Scientist: A tryptophan sits on a helix of our target, the S4 domain-containing protein YaaA from the Terrabacteria group, and an antibody Fv is designed against the surface around it.

The target sequence is: MQIVKIDTPYITLGQLLKVLDVIQTGGQAKWFLAEHVVKVNGEEEDRRGRKIYPQDIVEIDGLEPVRVVAD

The starting Fv is: VH: QVQLVQSGAEVKKPGSSVKVSCKASGGTFTDYDIHWVRQAPGQGLEWMGGISTEEGDADYNQRFKGRVTITADESTSTAYMELSSLRSEDTAVYYCARERYRDDEIGIFAYWGQGTLVTVSS VL: DIVMTQTPLSLSVTPGQPASISCRSSQSFLGKNGGRNLHWYLQKPGQSPQLLIYFISNRFSGVPDRFSGSGSGTDFTLKISRVEAEDVGVYYCMQGSPYGDTFGQGTKLEIK

Predicted starting complex, target first:
């Protein structure tokens, strides 16, 4: 379980993917989400604009699961 | 009904800047990314960059060496492309295009603006 | 940088005859399911580009079934089974990638 700390009320899925260094830009986020299964709290998500809140768990195909927490 | 309406033609001097607008209507503005593509006279299409309307960040073609800035204003459903340090070879028709990336539509430029001619001459 | 190379650059066809346009990418698409983000556009004289084929082989809404696309890896083809006068224009392939979008040089189709 990888921990990502945020100092804002939320971050978007696209921003999380950038923080995880999987992608560099929003254009890459849409490529990644079209090519890989991503789940937020067990539900598939294909939008880079999805809001991720503290305590949310993001499962990314090919990566260790991520928990977002308040800093 | 989707429409992209661009600002009018411009004549510019070398070394100046131009900012072209692209007003989108139809659908929700943040559901679609906006891309900019130019076409010099008698030449092919060249992708300049695109903006994530949800995120507000942009991707750029490195061939422009940071001369291009792409922005969007959700409140007016308008995207902008600014090209600085203009040269005569920047004379072209500049198009905006709307991409829908959800599900199986990623990378598809289904809707295009009418084009904006920018002429750079001394 | 990805380079998209179209052949031929110009094509003159008798009405009713077939036409074929090739597009080659300098690099395979990225990712396990990537590499299918290849599209074809037509720019008729004096008009903005319009989408014809997306994801290699899917016809966009309103595109006649005489247009078809195929290919895999780095080699892609657009075919017109029977060219009509309204098909005149410049055809572009485009590949989307995490590195940006790249157009081919264009293929001008004219009627003999």
């Amino acid at each position: 379980m990888q921990i990502v700390k945020i100092d804002t009320p939320y971050i978007t899925l696209g921003q999380l993917l950038k923080v995880l260094d999987v992608i560099q830009t929003g254009g890459q986020a849409k490529w990644f989400l079209a090519e890989h299964v991503v789940k937020v709290n067990g539900e598939e998500e294909d939008r880079r604009g999805r809001k991720i809140y503290p305590q949310d768990i993001v499962e990314i195909d090919g990566l260790e699961p991520v928990r977002v927490v308040a800093d | 009904q989707v429409q992209l309406v661009q600002s009018g033609a411009e004549v510019k001097k070398p070394g100046s800047s131009v900012k072209v607008s692209c007003k989108a209507s139809g659908g929700t503005f943040t559901d679609y990314d906006i891309h900019w593509v130019r076409q010099a006279p008698g030449q092919g299409l060249e992708w300049m960059g695109g903006i994530s309307t949800e995120e507000g960040d942009a991707d750029y073609n490195q061939r422009f060496k940071g001369r291009v800035t792409i922005t969007a204003d959700e409140s007016t459903s308008t995207a902008y492309m600014e090209l600085s340090s203009l040269r005569s070879e920047d004379t072209a028709v500049y198009y905006c295009a709307r991409e829908r990336y959800r599900d199986d539509e990623i990378g598809i430029f289904a809707y295009w603006g009418q084009g904006t001619l920018v002429t750079v001459s001394s | 940088d990805i380079v998209m190379t179209q052949t031929p650059l110009s094509l003159s066809v008798t009405p009713g005859q077939p036409a074929s346009i090739s597009c080659r990418s300098s690099q395979s698409f990225l990712g396990k399911n990537g590499g299918r983000n290849l599209h074809w556009y037509l720019q008729k004289p004096g008009q903005s580009p319009q989408l014809l084929i997306y994801f290699i082989s899917n016809r966009f809404s309103g595109v006649p079934d005489r247009f078809s696309g195929s290919g895999s890896g780095t080699d892609f083809t657009l075919k017109i089974s029977r060219v009509e006068a309204e098909d005149v224009g410049v055809y572009y392939c485009m590949q989307g990638s995490p590195y940006g979008d790249t157009f081919g040089q264009g293929t001008k189709l004219e009627i003999k």

How do they meet?

Colleague: Every structure and binding outcome here comes from a prediction model, with nothing measured. Numbering runs sequentially along each chain, not by an antibody scheme, and antibody residues are marked VH or VL. The VL loops gather around target Trp31, while acidic VH residues face target Lys30, on the same helix, and Arg48, in a loop.

Scientist: The first mutant is VH Glu99→Tyr + VH Tyr101→Leu + VH Asp103→His. In CDR-H3, the glutamate forms a salt bridge with target Lys30, the tyrosine lies against Lys30 and Arg48, and the aspartate is near the like-charged Asp46. What happens?

Colleague: It ranks worse than the start, which remains the running best. No reliable pose emerges. Losing the salt bridge may contribute, but the three mutations cannot be separated.

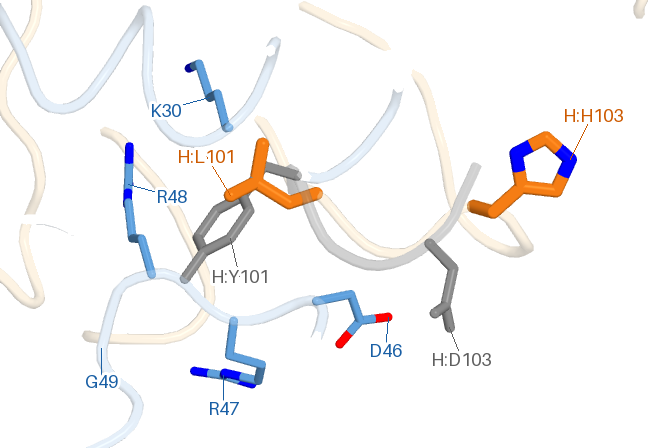
VH Tyr101→Leu and VH Asp103→His are laid onto the earlier pose, with old side chains gray, new ones orange, and target Lys30, Asp46 and Arg48 blue. Only one of the repeated predictions is pictured each time, with dashes for its possible hydrogen bonds; the text counts only contacts that most of the models share.

Scientist: What about VH Glu55→Leu + VH Arg102→Tyr? The glutamate hydrogen-bonds to target Thr12, and the arginine sits near another positive charge, target Arg47.

Colleague: Predicted binding is unchanged, so neither is kept. The leucine rests on target Gly14 and Gly26, and the tyrosine on Arg47. New packing and less repulsion may just offset the lost hydrogen bond.

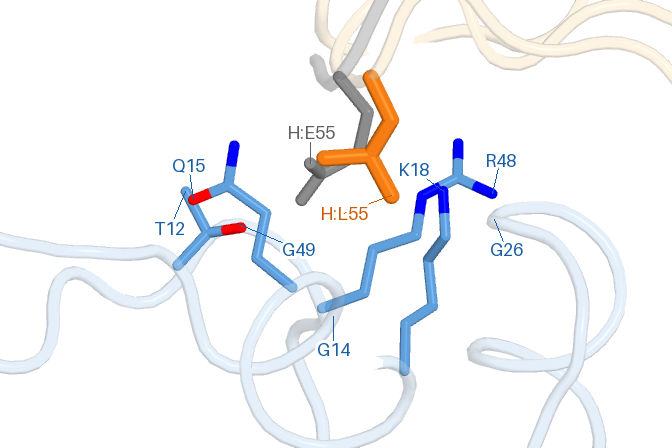
VH Glu55→Leu is shown with target Thr12, Gly14 and Gly26.

Scientist: VH Asp33, in CDR-H1, makes salt bridges to both target Lys30 and Arg48. How does VH Asp33→Gln fare?

Colleague: Predicted binding is reduced, and the aspartate stays. The mutant cannot be placed with confidence, but a neutral amide presumably cannot replace a carboxylate between two positive groups.

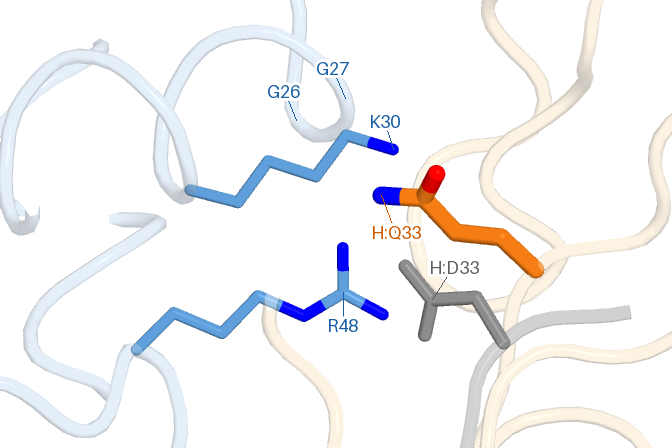
VH Asp33→Gln is shown with target Lys30 and Arg48.

Scientist: Next is VH Asp103→Lys + VH Ile106→Tyr + VL Asn37→Val. The aspartate neighbors target Asp46, the isoleucine covers Lys30, Trp31 and Ala34, and the asparagine touches Trp31.

Colleague: It ranks about level, and we stay with the start. The lysine pairs with target Glu44 and touches Asp46, the valine still meets Trp31, and the tyrosine retains only Ala34. Better charge matching might be cancelled by poorer packing on the helix.

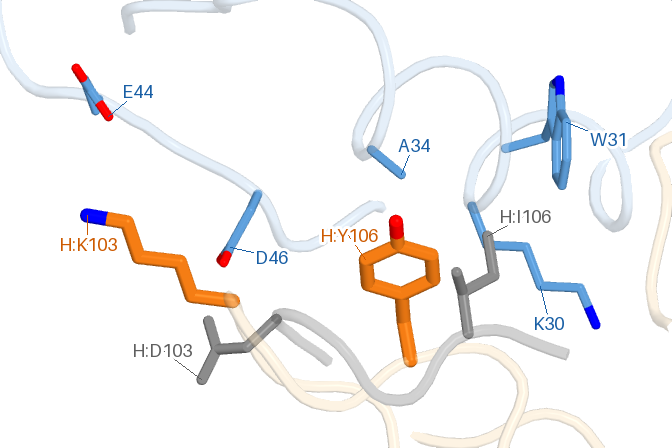
VH Ile106→Tyr and VH Asp103→Lys are shown with target Trp31, Ala34, Glu44 and Asp46.

Scientist: And VL Ser97→Ile, in CDR-L3, where the backbone hydrogen-bonds to target Trp31?

Colleague: That leaves predicted binding unchanged and is not carried forward. The bond survives, probably because it needs no particular side chain. VL Lys32 gains contacts with target His36 and Glu44, without evident benefit.

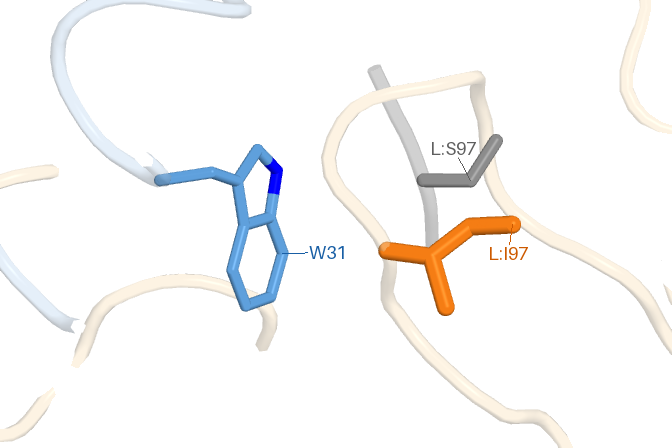
VL Ser97→Ile is shown beside target Trp31.

Scientist: Consider VH Asp103→Gly + VL Asn33→Val. The aspartate is the one near target Asp46, and the CDR-L1 asparagine has no consistent contact.

Colleague: Predicted binding is improved, making this the running best. The valine nestles against target Trp31 and Ala34, with a backbone hydrogen bond to Glu35, and VL Lys32 adds hydrogen bonds to target Ala34 and Glu35. The glycine only grazes target Ala34 and Asp46. A closer fit on the helix, relief of charge repulsion, or both could be responsible.

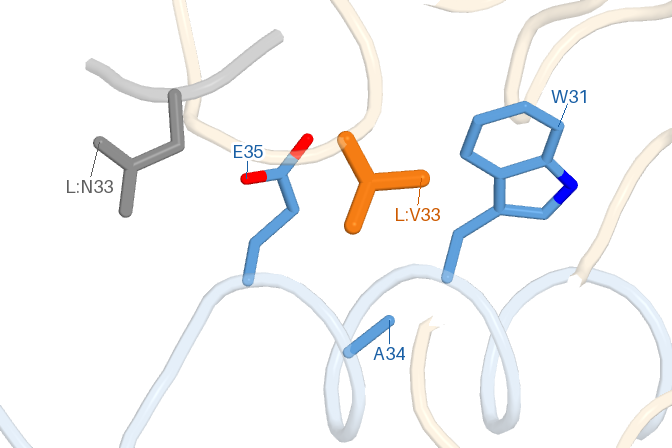
VL Asn33→Val is shown with target Trp31, Ala34 and Glu35, the old binder laid onto the new pose.

Scientist: From that design, what does VL Gly96→Glu do? The glycine just brushes target Trp31.

Colleague: It ranks far worse, so the glycine stays. There is no trustworthy pose to inspect, though a long, charged side chain may simply not fit beside the indole ring.

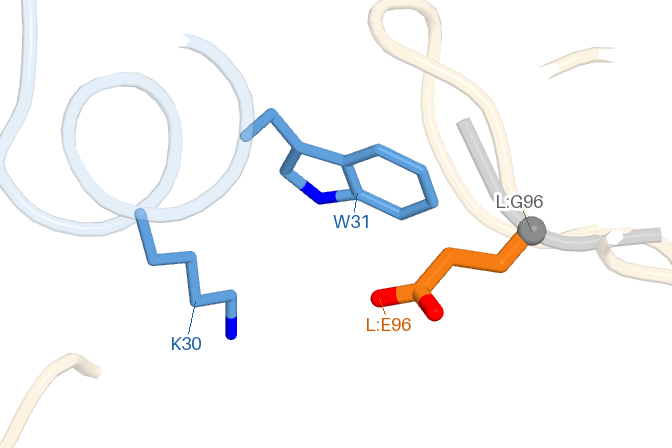
VL Gly96→Glu is laid onto the earlier pose near target Lys30 and Trp31.

Scientist: VH Glu99→Trp changes only the residue that pairs with target Lys30 from CDR-H3. What follows?

Colleague: Predicted binding is reduced, and the mutation is dropped. The tryptophan hardly reaches target Lys30, and the pose shifts. Although new contacts form, VH Asp33 also loses its bridge to that lysine, and VH Asp59 its hydrogen bond to target Thr25. This suggests the glutamate helps position the wider interface.

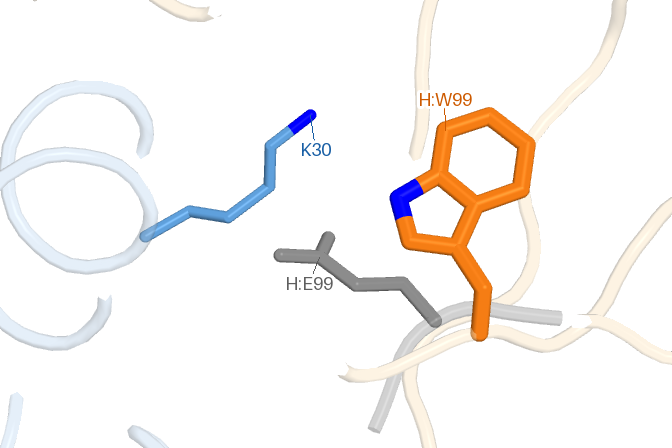
VH Glu99→Trp is shown with target Lys30, the old binder laid onto the new pose.

Scientist: How about VH Thr53→Asp, at a CDR-H2 position with no lasting target contact?

Colleague: The ranking is much the same, and the threonine is retained. The aspartate finds no partner either, which probably explains why. Contacts with target Gly49 and Ala34 lapse elsewhere at no apparent cost.

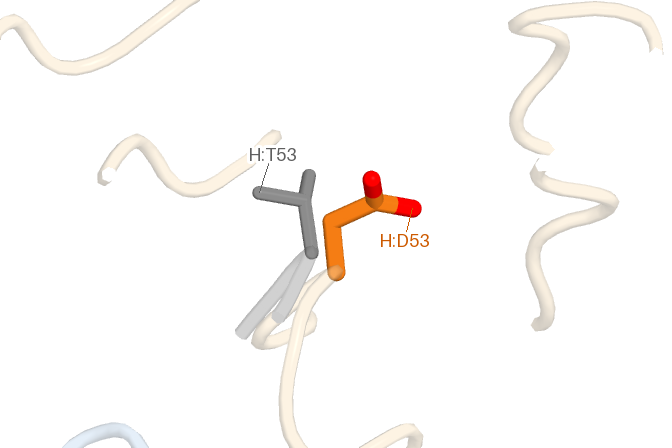
VH Thr53→Asp is shown with no target residue close enough to draw.

Scientist: Now take VH Glu55→Leu + VH Tyr101→Ser + VL Asp101→Tyr. In the running best, the glutamate hydrogen-bonds to target Thr12, pairs with Lys18 and touches Gly26. The VH tyrosine lies on target Lys30 and Arg48, and the VL aspartate has no steady partner.

Colleague: This mutant ranks far better and becomes the running best. VL Tyr101 packs against target Trp31 and hydrogen-bonds to it. VH Leu55 lies on target Thr12 and Arg48, the VH Ser101 backbone bonds to that arginine, and VH Arg102 gains a salt bridge with target Asp46. An aromatic partner for the tryptophan is a plausible explanation, especially as the leucine appeared earlier in a neutral pair, but no mutation is isolated here.

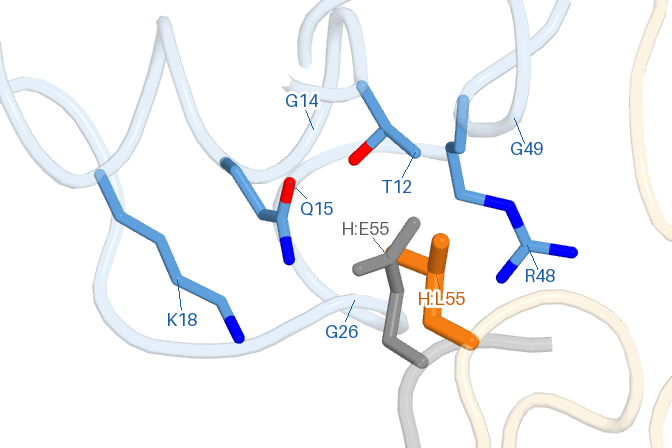
VH Glu55→Leu is shown with target Thr12, Lys18, Gly26 and Arg48.

Scientist: VH Arg100 makes only glancing contact with target Lys30. What comes of VH Arg100→Gly?

Colleague: Predicted binding holds steady, and the running best stands. The glycine is similarly marginal, while contacts around target Arg48 rearrange. The VH arginine's side chain seems to add little directly.

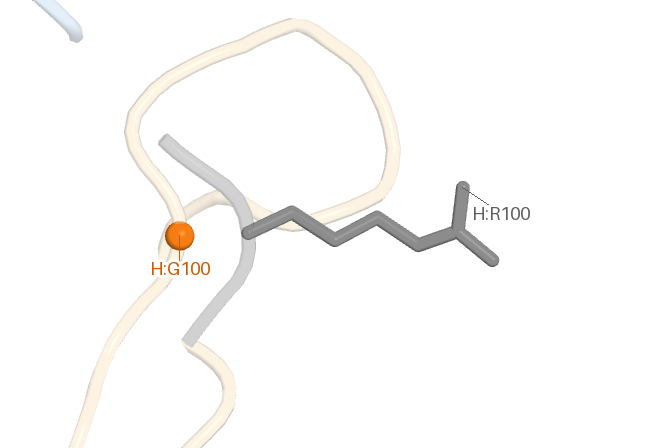
VH Arg100→Gly is shown with no target residue in drawing range.

Scientist: And VH Leu55→Thr + VH Glu99→Ala? The leucine touches target Thr12 and Arg48, and the glutamate packs and pairs with Lys30.

Colleague: It ranks worse, so both are set aside. The threonine keeps only target Arg48, the alanine has no stable contact, and VH Asp57 loses its bridge to target Lys18. The result fits a need for the glutamate's charge, though the threonine may share the cost.

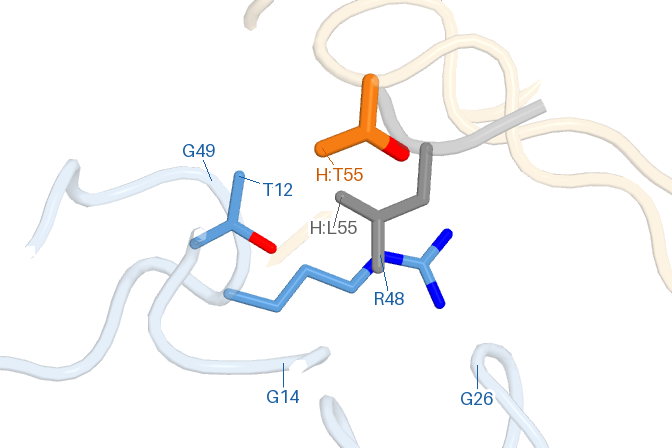
VH Leu55→Thr is shown with target Thr12 and Arg48.

Scientist: Back at the arginine that skims target Lys30, what about VH Arg100→Tyr?

Colleague: Predicted binding is reduced, and the arginine remains. The tyrosine makes no regular target contact, and the hydrogen bond from VH Ser101 to target Arg48 moves off the serine's backbone. These contacts do not really explain the drop. Since glycine is tolerated, the bulky ring perhaps disturbs the loop.

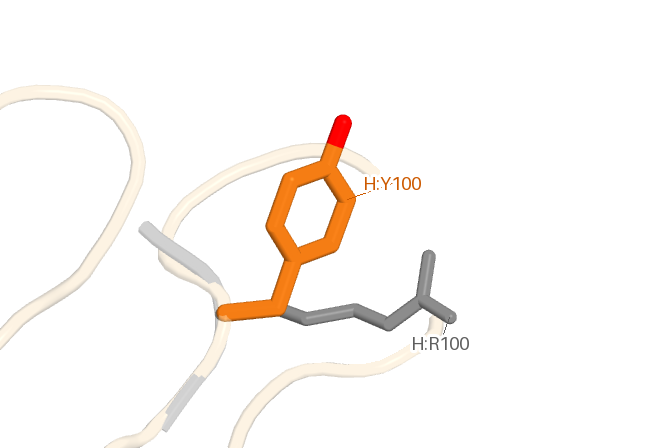
VH Arg100→Tyr is shown with no target residue near enough to include.

Scientist: VH Ser52 touches target Gly26 and hydrogen-bonds to Arg48. How does VH Ser52→Gly compare?

Colleague: It ranks better and takes over as the running best. The glycine scarcely meets target Arg48, but its neighbors adjust: VH Glu54 pairs with target Arg47, VH Leu55 reaches target Gly49, and VH Asp57 packs against target Gly26 while giving up its bonds to that residue and Lys18. Removing the side chain may let CDR-H2 settle in a way that outweighs the lost bonds.

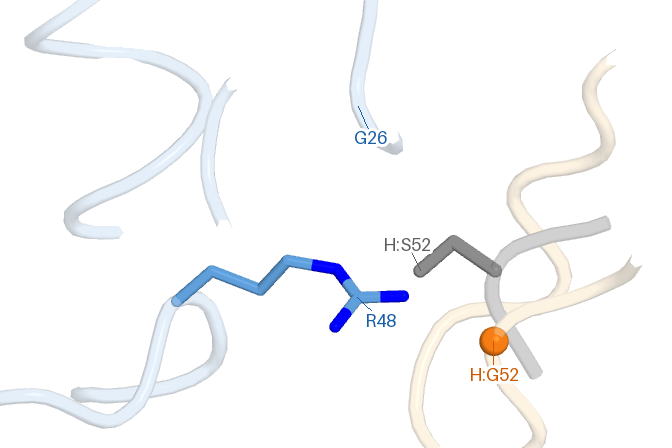
VH Ser52→Gly is shown with target Gly26 and Arg48.

Scientist: What of VH Gly52→Asp + VH Arg102→Tyr + VH Ile106→Leu? The glycine grazes target Arg48, the arginine touches Arg47 and pairs with Asp46, and the isoleucine covers Lys30, Trp31 and Ala34.

Colleague: Predicted binding is reduced, so none is kept. The aspartate bridges to target Arg48, but VH Asp57 loses its own bridge there and VH Glu54 parts from target Arg47. The tyrosine preserves the packing without the salt bridge, and the leucine meets the same helix residues. Crowding in CDR-H2 or the missing charge pair could be to blame, but the effects are entangled.

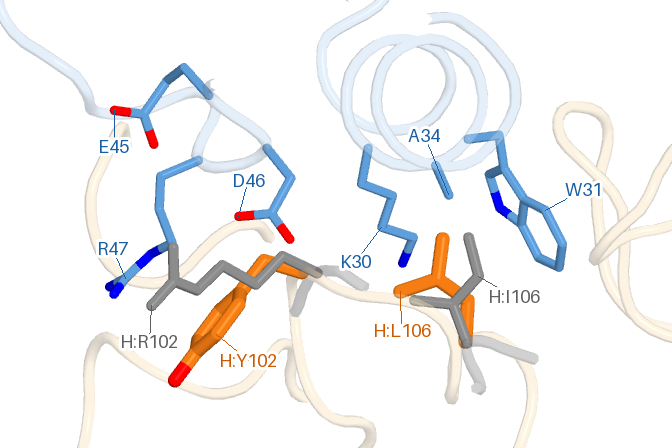
VH Ile106→Leu and VH Arg102→Tyr are shown with target Lys30, Trp31, Ala34, Asp46 and Arg47.

Scientist: Which design is best overall?

Colleague: The one carrying VH Ser52→Gly + VH Glu55→Leu + VH Tyr101→Ser + VH Asp103→Gly + VL Asn33→Val + VL Asp101→Tyr. It ranks far better than the start, with a confidently predicted interface.

Its sequence is: VH: QVQLVQSGAEVKKPGSSVKVSCKASGGTFTDYDIHWVRQAPGQGLEWMGGIGTELGDADYNQRFKGRVTITADESTSTAYMELSSLRSEDTAVYYCARERSRGDEIGIFAYWGQGTLVTVSS VL: DIVMTQTPLSLSVTPGQPASISCRSSQSFLGKVGGRNLHWYLQKPGQSPQLLIYFISNRFSGVPDRFSGSGSGTDFTLKISRVEAEDVGVYYCMQGSPYGYTFGQGTKLEIK

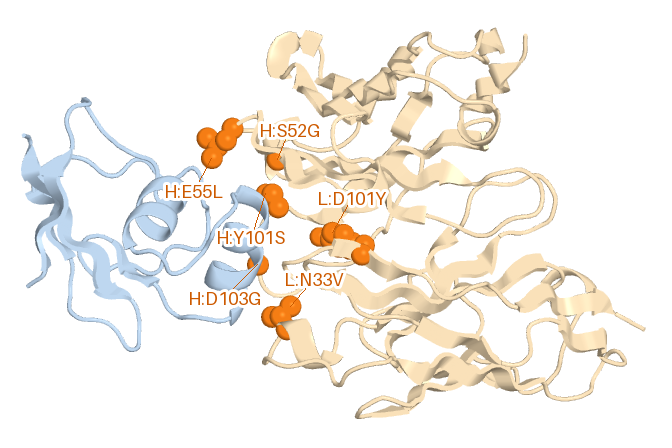
The whole final complex is shown with the target pale blue, the binder pale orange, and side chains that differ from the start as orange spheres.

Scientist: So what does this target want from a binder?

Colleague: The predictions favor acidic side chains at VH Asp33 and VH Glu99, both facing target Lys30, with the aspartate also holding Arg48. Single mutations support each. Further charge pairs join VH Glu54, VH Asp57 and VH Arg102 to target Arg47, Arg48 and Asp46, respectively.

Around target Trp31 and Ala34, they favor nonpolar and aromatic packing from VH Ile106, VL Val33 and VL Tyr101, with CDR-L1 backbone bonds to target Glu35. The valine and tyrosine arrive in combinations, as do VH Leu55, VH Ser101 and VH Gly103, so their individual worth is uncertain.

They also favor leaving room at VH Gly52 and VL Gly96. What they disfavor is removing the acids that meet target Lys30, placing glutamate at VL position 96, or putting tyrosine at VH position 100. Extra contacts alone do not guarantee better predicted binding.